Q: The target is a bacterial SAM-dependent methyltransferase, and the binder is a 63-residue minibinder.

Target sequence: MSSNVYQSADSKPGFTEAEDARRSAPAALRNREPIREVLVRVLPTTGTVLEIAAGTGEHAVAFAAALPGVTWLPSDPEPGMRASIAAHAAAEGVANVAEPLDLDVSADTWPVERADALVCINLLHISPWAATQGLFAGCARILPPGAPVVVYGPFTRDGAHTSESNAKFDAQLRSKNPEWGIRDVAEVAGDAQRHGVALDEVVEMPANNLILVMRMTSDRRA

Starting binder: MSKEIVKIRKLLKELIKEIEEMREEKEENSDDGELTEEEYAEYESKIDMLRFSLGRIERNNNR

How does the binder sit?

A: It rests two helices against the enzyme. The first lies along target Gln172, Leu173, Lys176 and Trp180. The second reaches target Ser165, Phe169 and Asn208, along with Asn122 and the stretch from Ala27 to Arg30. All structures here are modeled, and every binding effect is a prediction, not a measurement. Each candidate is compared with the parent sequence, the best design up to that point.

Q: Does E42N help or hurt?

A: Neither, by prediction, so the parent sequence stays. In the binder's second helix, Glu42 hydrogen-bonds to target Ser165 and Asn208. The shorter, uncharged Asn keeps only the bond to Asn208 and the binder shifts, at no apparent cost.

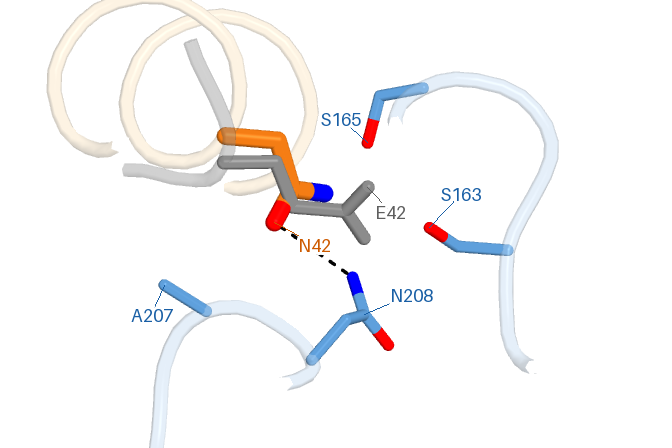
E42N near target Ser165, Ala207 and Asn208, with the old side chain gray, the new one orange and target residues blue. Dashes in these pictures mark polar contacts in a single prediction; only those that persist from model to model count as bonds in the text.

Q: What would you expect from L11Q?

A: Expect stronger binding, probably. Leu11, in the binder's first helix, lies against target Lys176 and Trp180. Gln keeps both contacts and, with the binder slightly differently seated, adds a hydrogen bond to the Lys176 backbone. The site plausibly suits a side chain with a greasy stem and a polar tip. This candidate becomes the parent sequence.

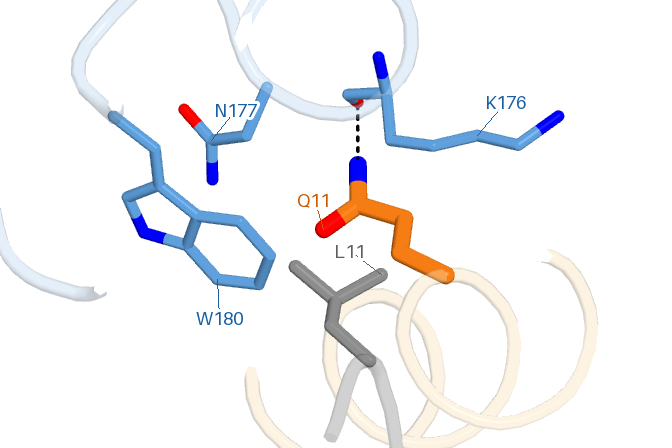
L11Q with target Lys176, Asn177 and Trp180.

Q: Is E42D a neutral change as far as binding goes?

A: No, it's predicted to be beneficial, and it carries forward. Asp keeps the hydrogen bonds to target Ser165 and Asn208 while giving up Glu's nonpolar contacts. A shorter acid may make those bonds with less flexibility to lose, though the contacts alone don't explain the gain.

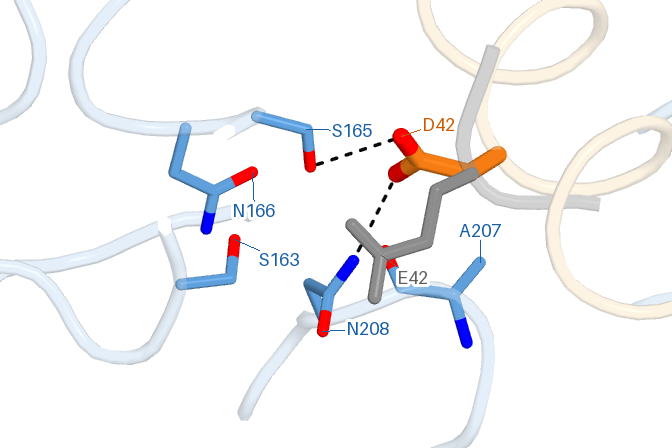
E42D beside target Ser165, Asn166 and Asn208.

Q: Does I19L+Y43F+M49Q+F52S help or hurt?

A: It helps in the model, and all four replacements join the parent sequence. Binder Leu19 meets target Phe169 as Ile did, and position 43 has no lasting contact either way. Binder Met49 lies among target Asn122, His125, Pro154 and Phe169; Gln stays against Asn122 and hydrogen-bonds to His125. Binder Phe52 touches target Thr56, whereas Ser only grazes target Met81. The new hydrogen bond may contribute, but no single replacement can be credited.

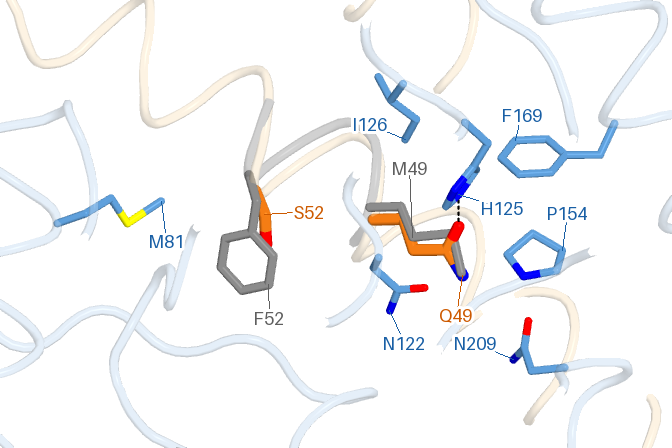
M49Q and F52S with target Met81, Asn122, His125 and Phe169.

Q: What would you expect if E14D+D42N+E44R+L50I were applied?

A: Expect much weaker binding, likely, so the parent sequence stands. The model cannot place this candidate reliably, leaving its contacts unknown. In the parent sequence, Glu14 forms a salt bridge with target Lys176, Asp42 bonds to target Ser165 and Asn208, Glu44 touches target Arg30, and Leu50 meets target Phe169. Putting Arg beside Arg30 could cause repulsion, but any of the four may be responsible.

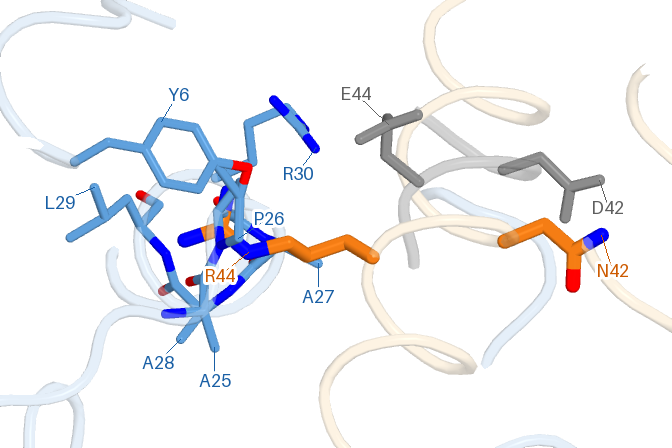
D42N and E44R laid onto the parent sequence's pose, with target Tyr6, Ala27 and Arg30 among the residues drawn.

Q: Is I8S+L15N+L50V+R59Y neutral for binding?

A: No, it's predicted to be severely detrimental, and it is dropped. In the binder's first helix, Ser8 loses Ile's contact with target Trp180. Leu15 nestles among target Gln172, Leu173, Lys176 and Trp180, but Asn reaches only Lys176. Binder Val50 still meets target Phe169, and loop residue Tyr59 lies along target Pro77, Glu78 and Pro79 as the binder shifts. Losing nonpolar cover around Trp180 is a reasonable suspect, though not an isolated one.

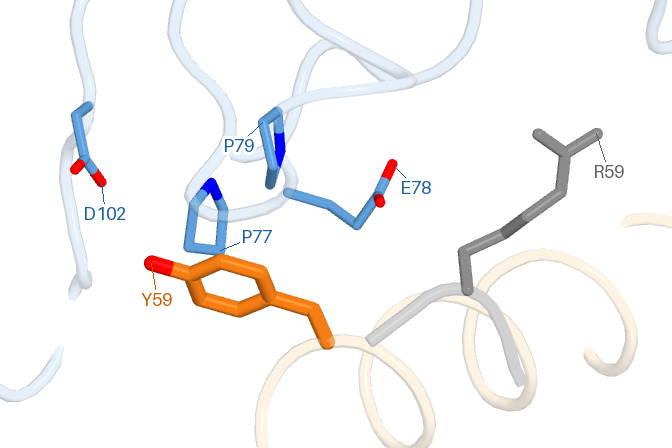
R59Y near target Pro77, Glu78 and Pro79, with the old binder laid onto the new pose.

Q: Does R23M+D42N help or hurt?

A: It hurts, according to the prediction, and is not kept. Binder Arg23 has no stable partner, while Met there touches target Met1. Binder Asn42 holds target Asn208 and touches Ala207 but loses Ser165, and the binder moves. Since Asn matched Glu earlier and Asp beat Glu, giving up Asp may be the cost, although R23M could share in it.

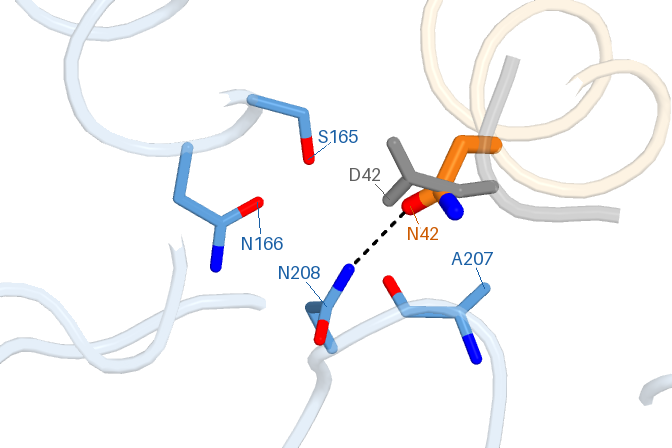
D42N beside target Ser165, Ala207 and Asn208.

Q: What would you expect from L12M?

A: Expect weaker binding, likely, so Leu stays. Both side chains meet target Trp180 from the binder's first helix, but neighboring Gln11 loses a hydrogen bond to target Asn177. Branched Leu may hold this patch more steadily than flexible Met.

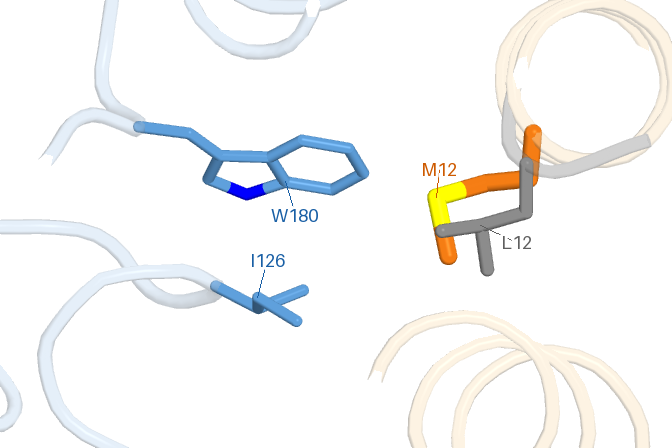
L12M with target Ile126 and Trp180.

Q: Is D31K a neutral change?

A: Yes, it's predicted to be neutral, and the parent sequence is unchanged. Position 31 sits in a binder loop, and neither residue makes lasting contact with the target, which probably explains why reversing the charge matters so little.

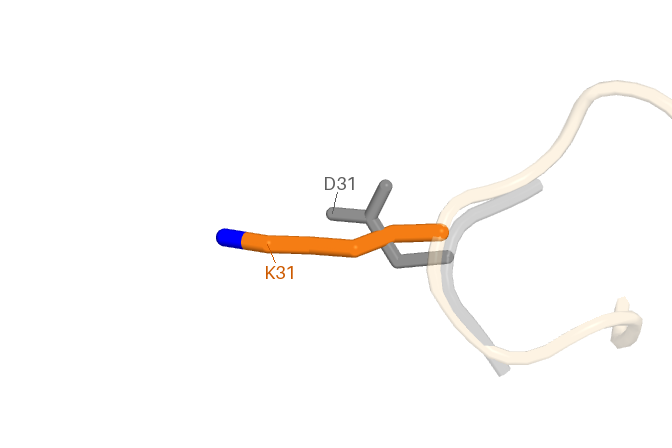
D31K, with no target residue close enough to be drawn.

Q: Does E14Y+K46R+D48S+R59A help or hurt?

A: Neither, in the model, so none carries forward. Binder Tyr14 touches target Lys176 without Glu's salt bridge. Binder Arg46 keeps Lys's hydrogen bond to target Asn166 and adds one to Ser165. Binder Ser48 loses Asp's bond to the backbone of target Ala27, and Ala59 removes a positive charge near target Arg23. The binder shifts, and gains and losses may cancel.

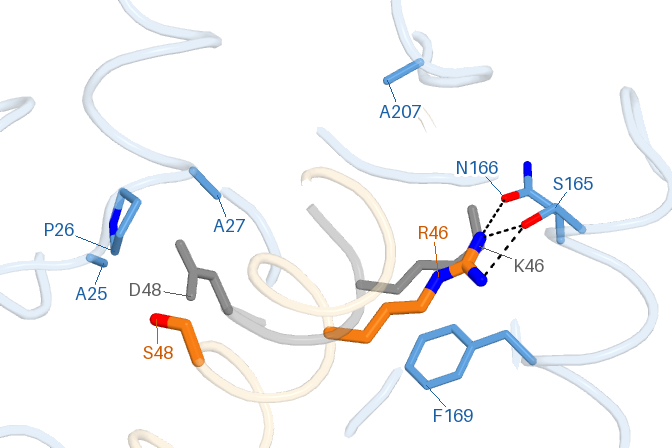
K46R and D48S with target Ala25, Ala27, Ser165, Asn166 and Phe169.

Q: What would you expect from L15A?

A: Expect weaker binding, probably, so Leu remains. Ala touches target Gln172 and hydrogen-bonds to it through the binder's backbone, but cannot reach target Leu173, Lys176 or Trp180. The likely cost is the nonpolar space left unfilled.

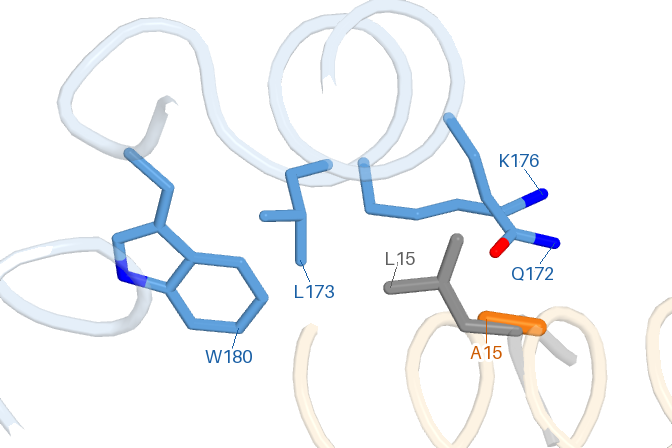
L15A facing target Gln172, Leu173, Lys176 and Trp180.

Q: Is D42N+D48E+R59L+N60S neutral as far as binding goes?

A: No, it's computed to be detrimental, and the parent sequence holds. Binder Asn42 again lacks the bond to target Ser165. Binder Glu48 touches target Ala27 but loses Asp's backbone hydrogen bond there. In the binder's tail, Leu59 moves to target Gly80, and Ser60 bonds to target Glu78, as Asn60 did through its backbone. The lost bonds may matter, but their effects can't be separated.

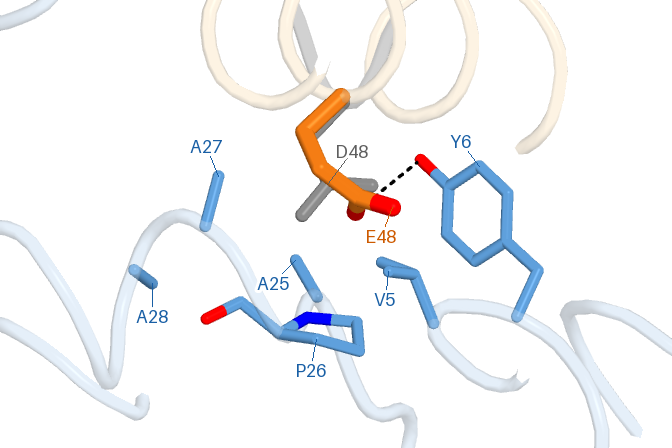
D48E near target Ala25, Pro26 and Ala27.

Q: Does L15Q help or hurt?

A: It hurts badly, by prediction, and is discarded. Gln hydrogen-bonds with target Gln172 but loses Leu's contacts with Leu173 and Trp180. Binder Ile8 and Gln11 also come away from Trp180. The replacement that suited position 11 apparently loosens the whole patch here, where a polar tip must give up water to enter a greasy site.

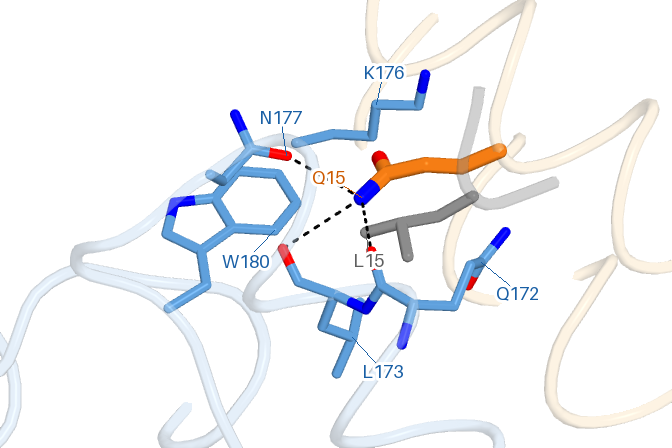
L15Q with target Gln172, Leu173, Lys176 and Trp180.

Q: What would you expect if L19M were applied?

A: Expect roughly unchanged binding, with Leu retained. Leu19, in the binder's first helix, rests against target Phe169, while Met only brushes Phe169 and Gln172. The position seems to tolerate a looser nonpolar fit.

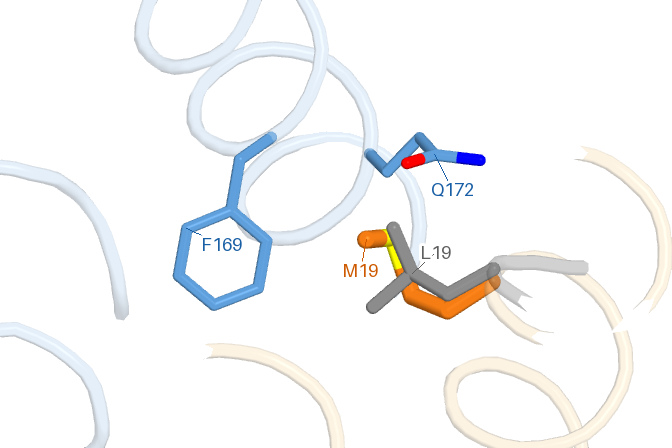
L19M beside target Phe169 and Gln172.

Q: Is Q49F a neutral change?

A: No, it's predicted to be detrimental, so Gln stays. Phe lies against target Asn122, His125 and Ile126 but cannot make Gln's hydrogen bond to His125. This partly polar site appears to favor that bond over an aromatic ring's bulk.

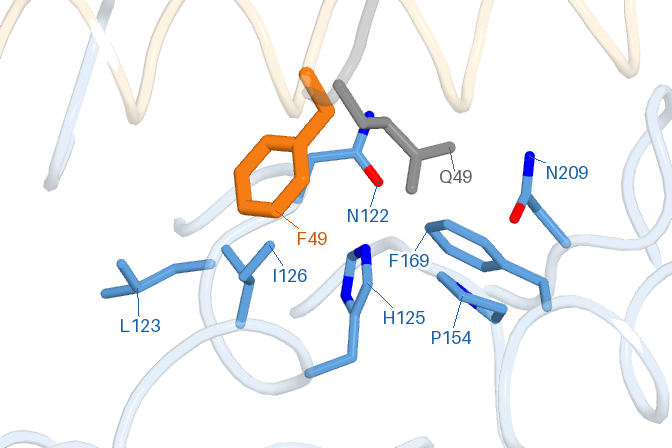
Q49F among target Asn122, His125 and Ile126.

Q: Does L15H help or hurt?

A: It hurts severely in the model and is not adopted. His touches target Phe169, Gln172, Leu173 and Lys176 and hydrogen-bonds to Gln172, yet misses Trp180. Binder Gln11 also loses its hold on target Asn177 and Trp180. As with Gln at position 15, a new hydrogen bond seems poor compensation for disturbing the fit around that tryptophan.

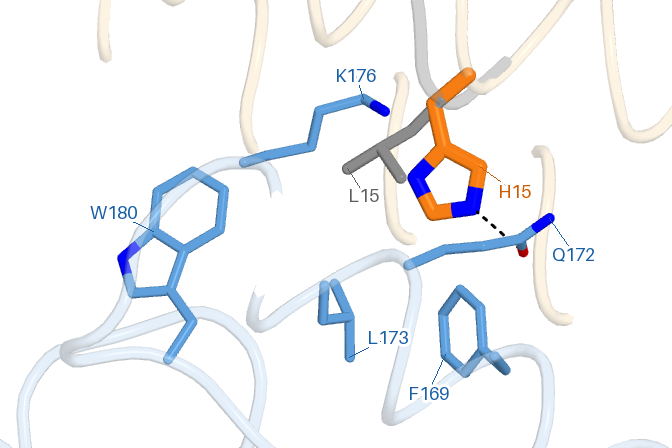
L15H with target Phe169, Gln172, Leu173, Lys176 and Trp180.

Q: What would you expect from L15I?

A: Expect about the same binding, so the parent sequence keeps Leu. Ile reaches the same target residues: Gln172, Leu173, Lys176 and Trp180. That suggests the site needs a nonpolar side chain of this size, with the branching less important.

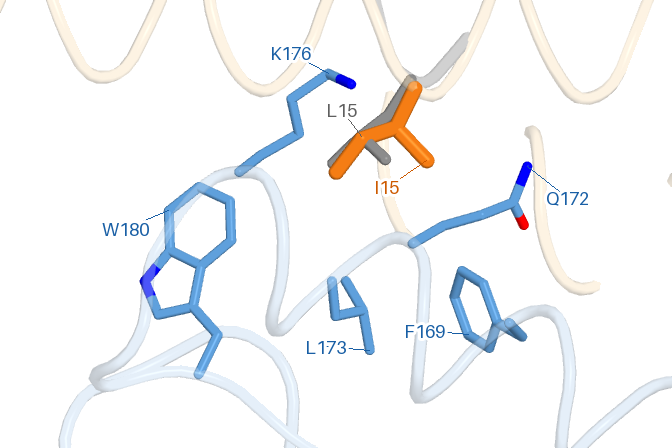
L15I facing target Gln172, Leu173, Lys176 and Trp180.

Q: Is M22D+S53A neutral for binding?

A: No, it's predicted to be beneficial, and both replacements are kept. In the binder's first helix, Met22 only skims target Lys168 and Gln172, while Asp forms a salt bridge with Lys168 and a hydrogen bond to Gln172. In the second helix, Ala53 settles against target Ile126, which Ser hardly reached. Each matches its neighbors' chemistry, so either or both may account for the gain.

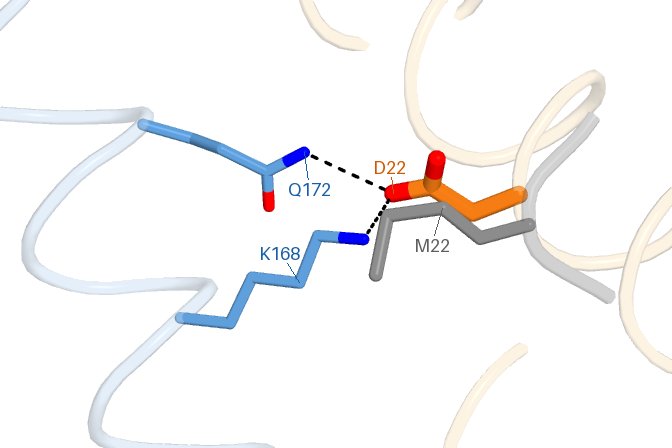
M22D with target Lys168 and Gln172.

Q: Which design comes out best overall?

A: That candidate, which carries L11Q+I19L+M22D+E42D+Y43F+M49Q+F52S+S53A relative to the start. It is predicted to bind far better than the starting design, and its interface is modeled with confidence.

Final binder: MSKEIVKIRKQLKELIKELEEDREEKEENSDDGELTEEEYADFESKIDQLRSALGRIERNNNR

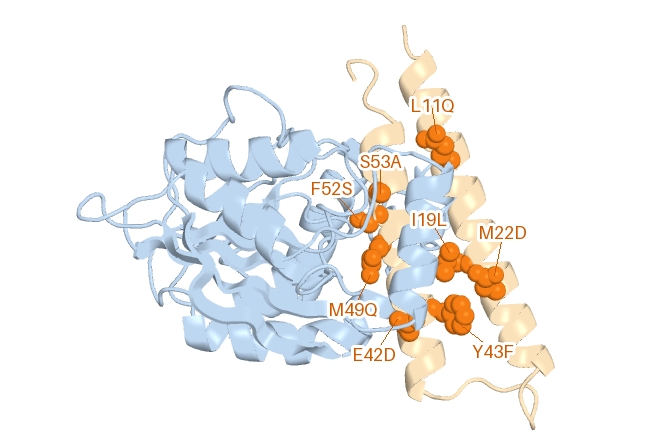
The whole final complex, with the target pale blue, the binder pale orange and side chains that differ from the start as orange spheres.

Q: What does this target want from a binder?

A: The predictions favor a nonpolar center with well-placed polar groups around it. The clearest requirement is Leu or Ile at binder position 15, filling the space by target Leu173, Lys176 and Trp180. Binder Ile8 and Leu12 also cover Trp180, with Leu preferred to Met at 12, while Leu19 and Leu50 meet target Phe169.

Around that center, they favor Gln at binder position 11, bonding to target Asn177 and the Lys176 backbone, and Asp at 42 for target Ser165 and Asn208. Gln at 49, facing target His125, does better than Phe. Asp22 against target Lys168 and Ala53 against target Ile126 are supported only as a pair. The best design also keeps binder Glu14 and Glu18 paired with target Lys176, and binder Lys46 bonded to target Asn166, though none is tested alone.

The predictions argue against shrinking binder position 15 and, more strongly, against making it polar, even for an extra hydrogen bond. Also avoid Phe at 49, and be wary of trading Asp42 for Asn, which appears only in combinations predicted to weaken binding.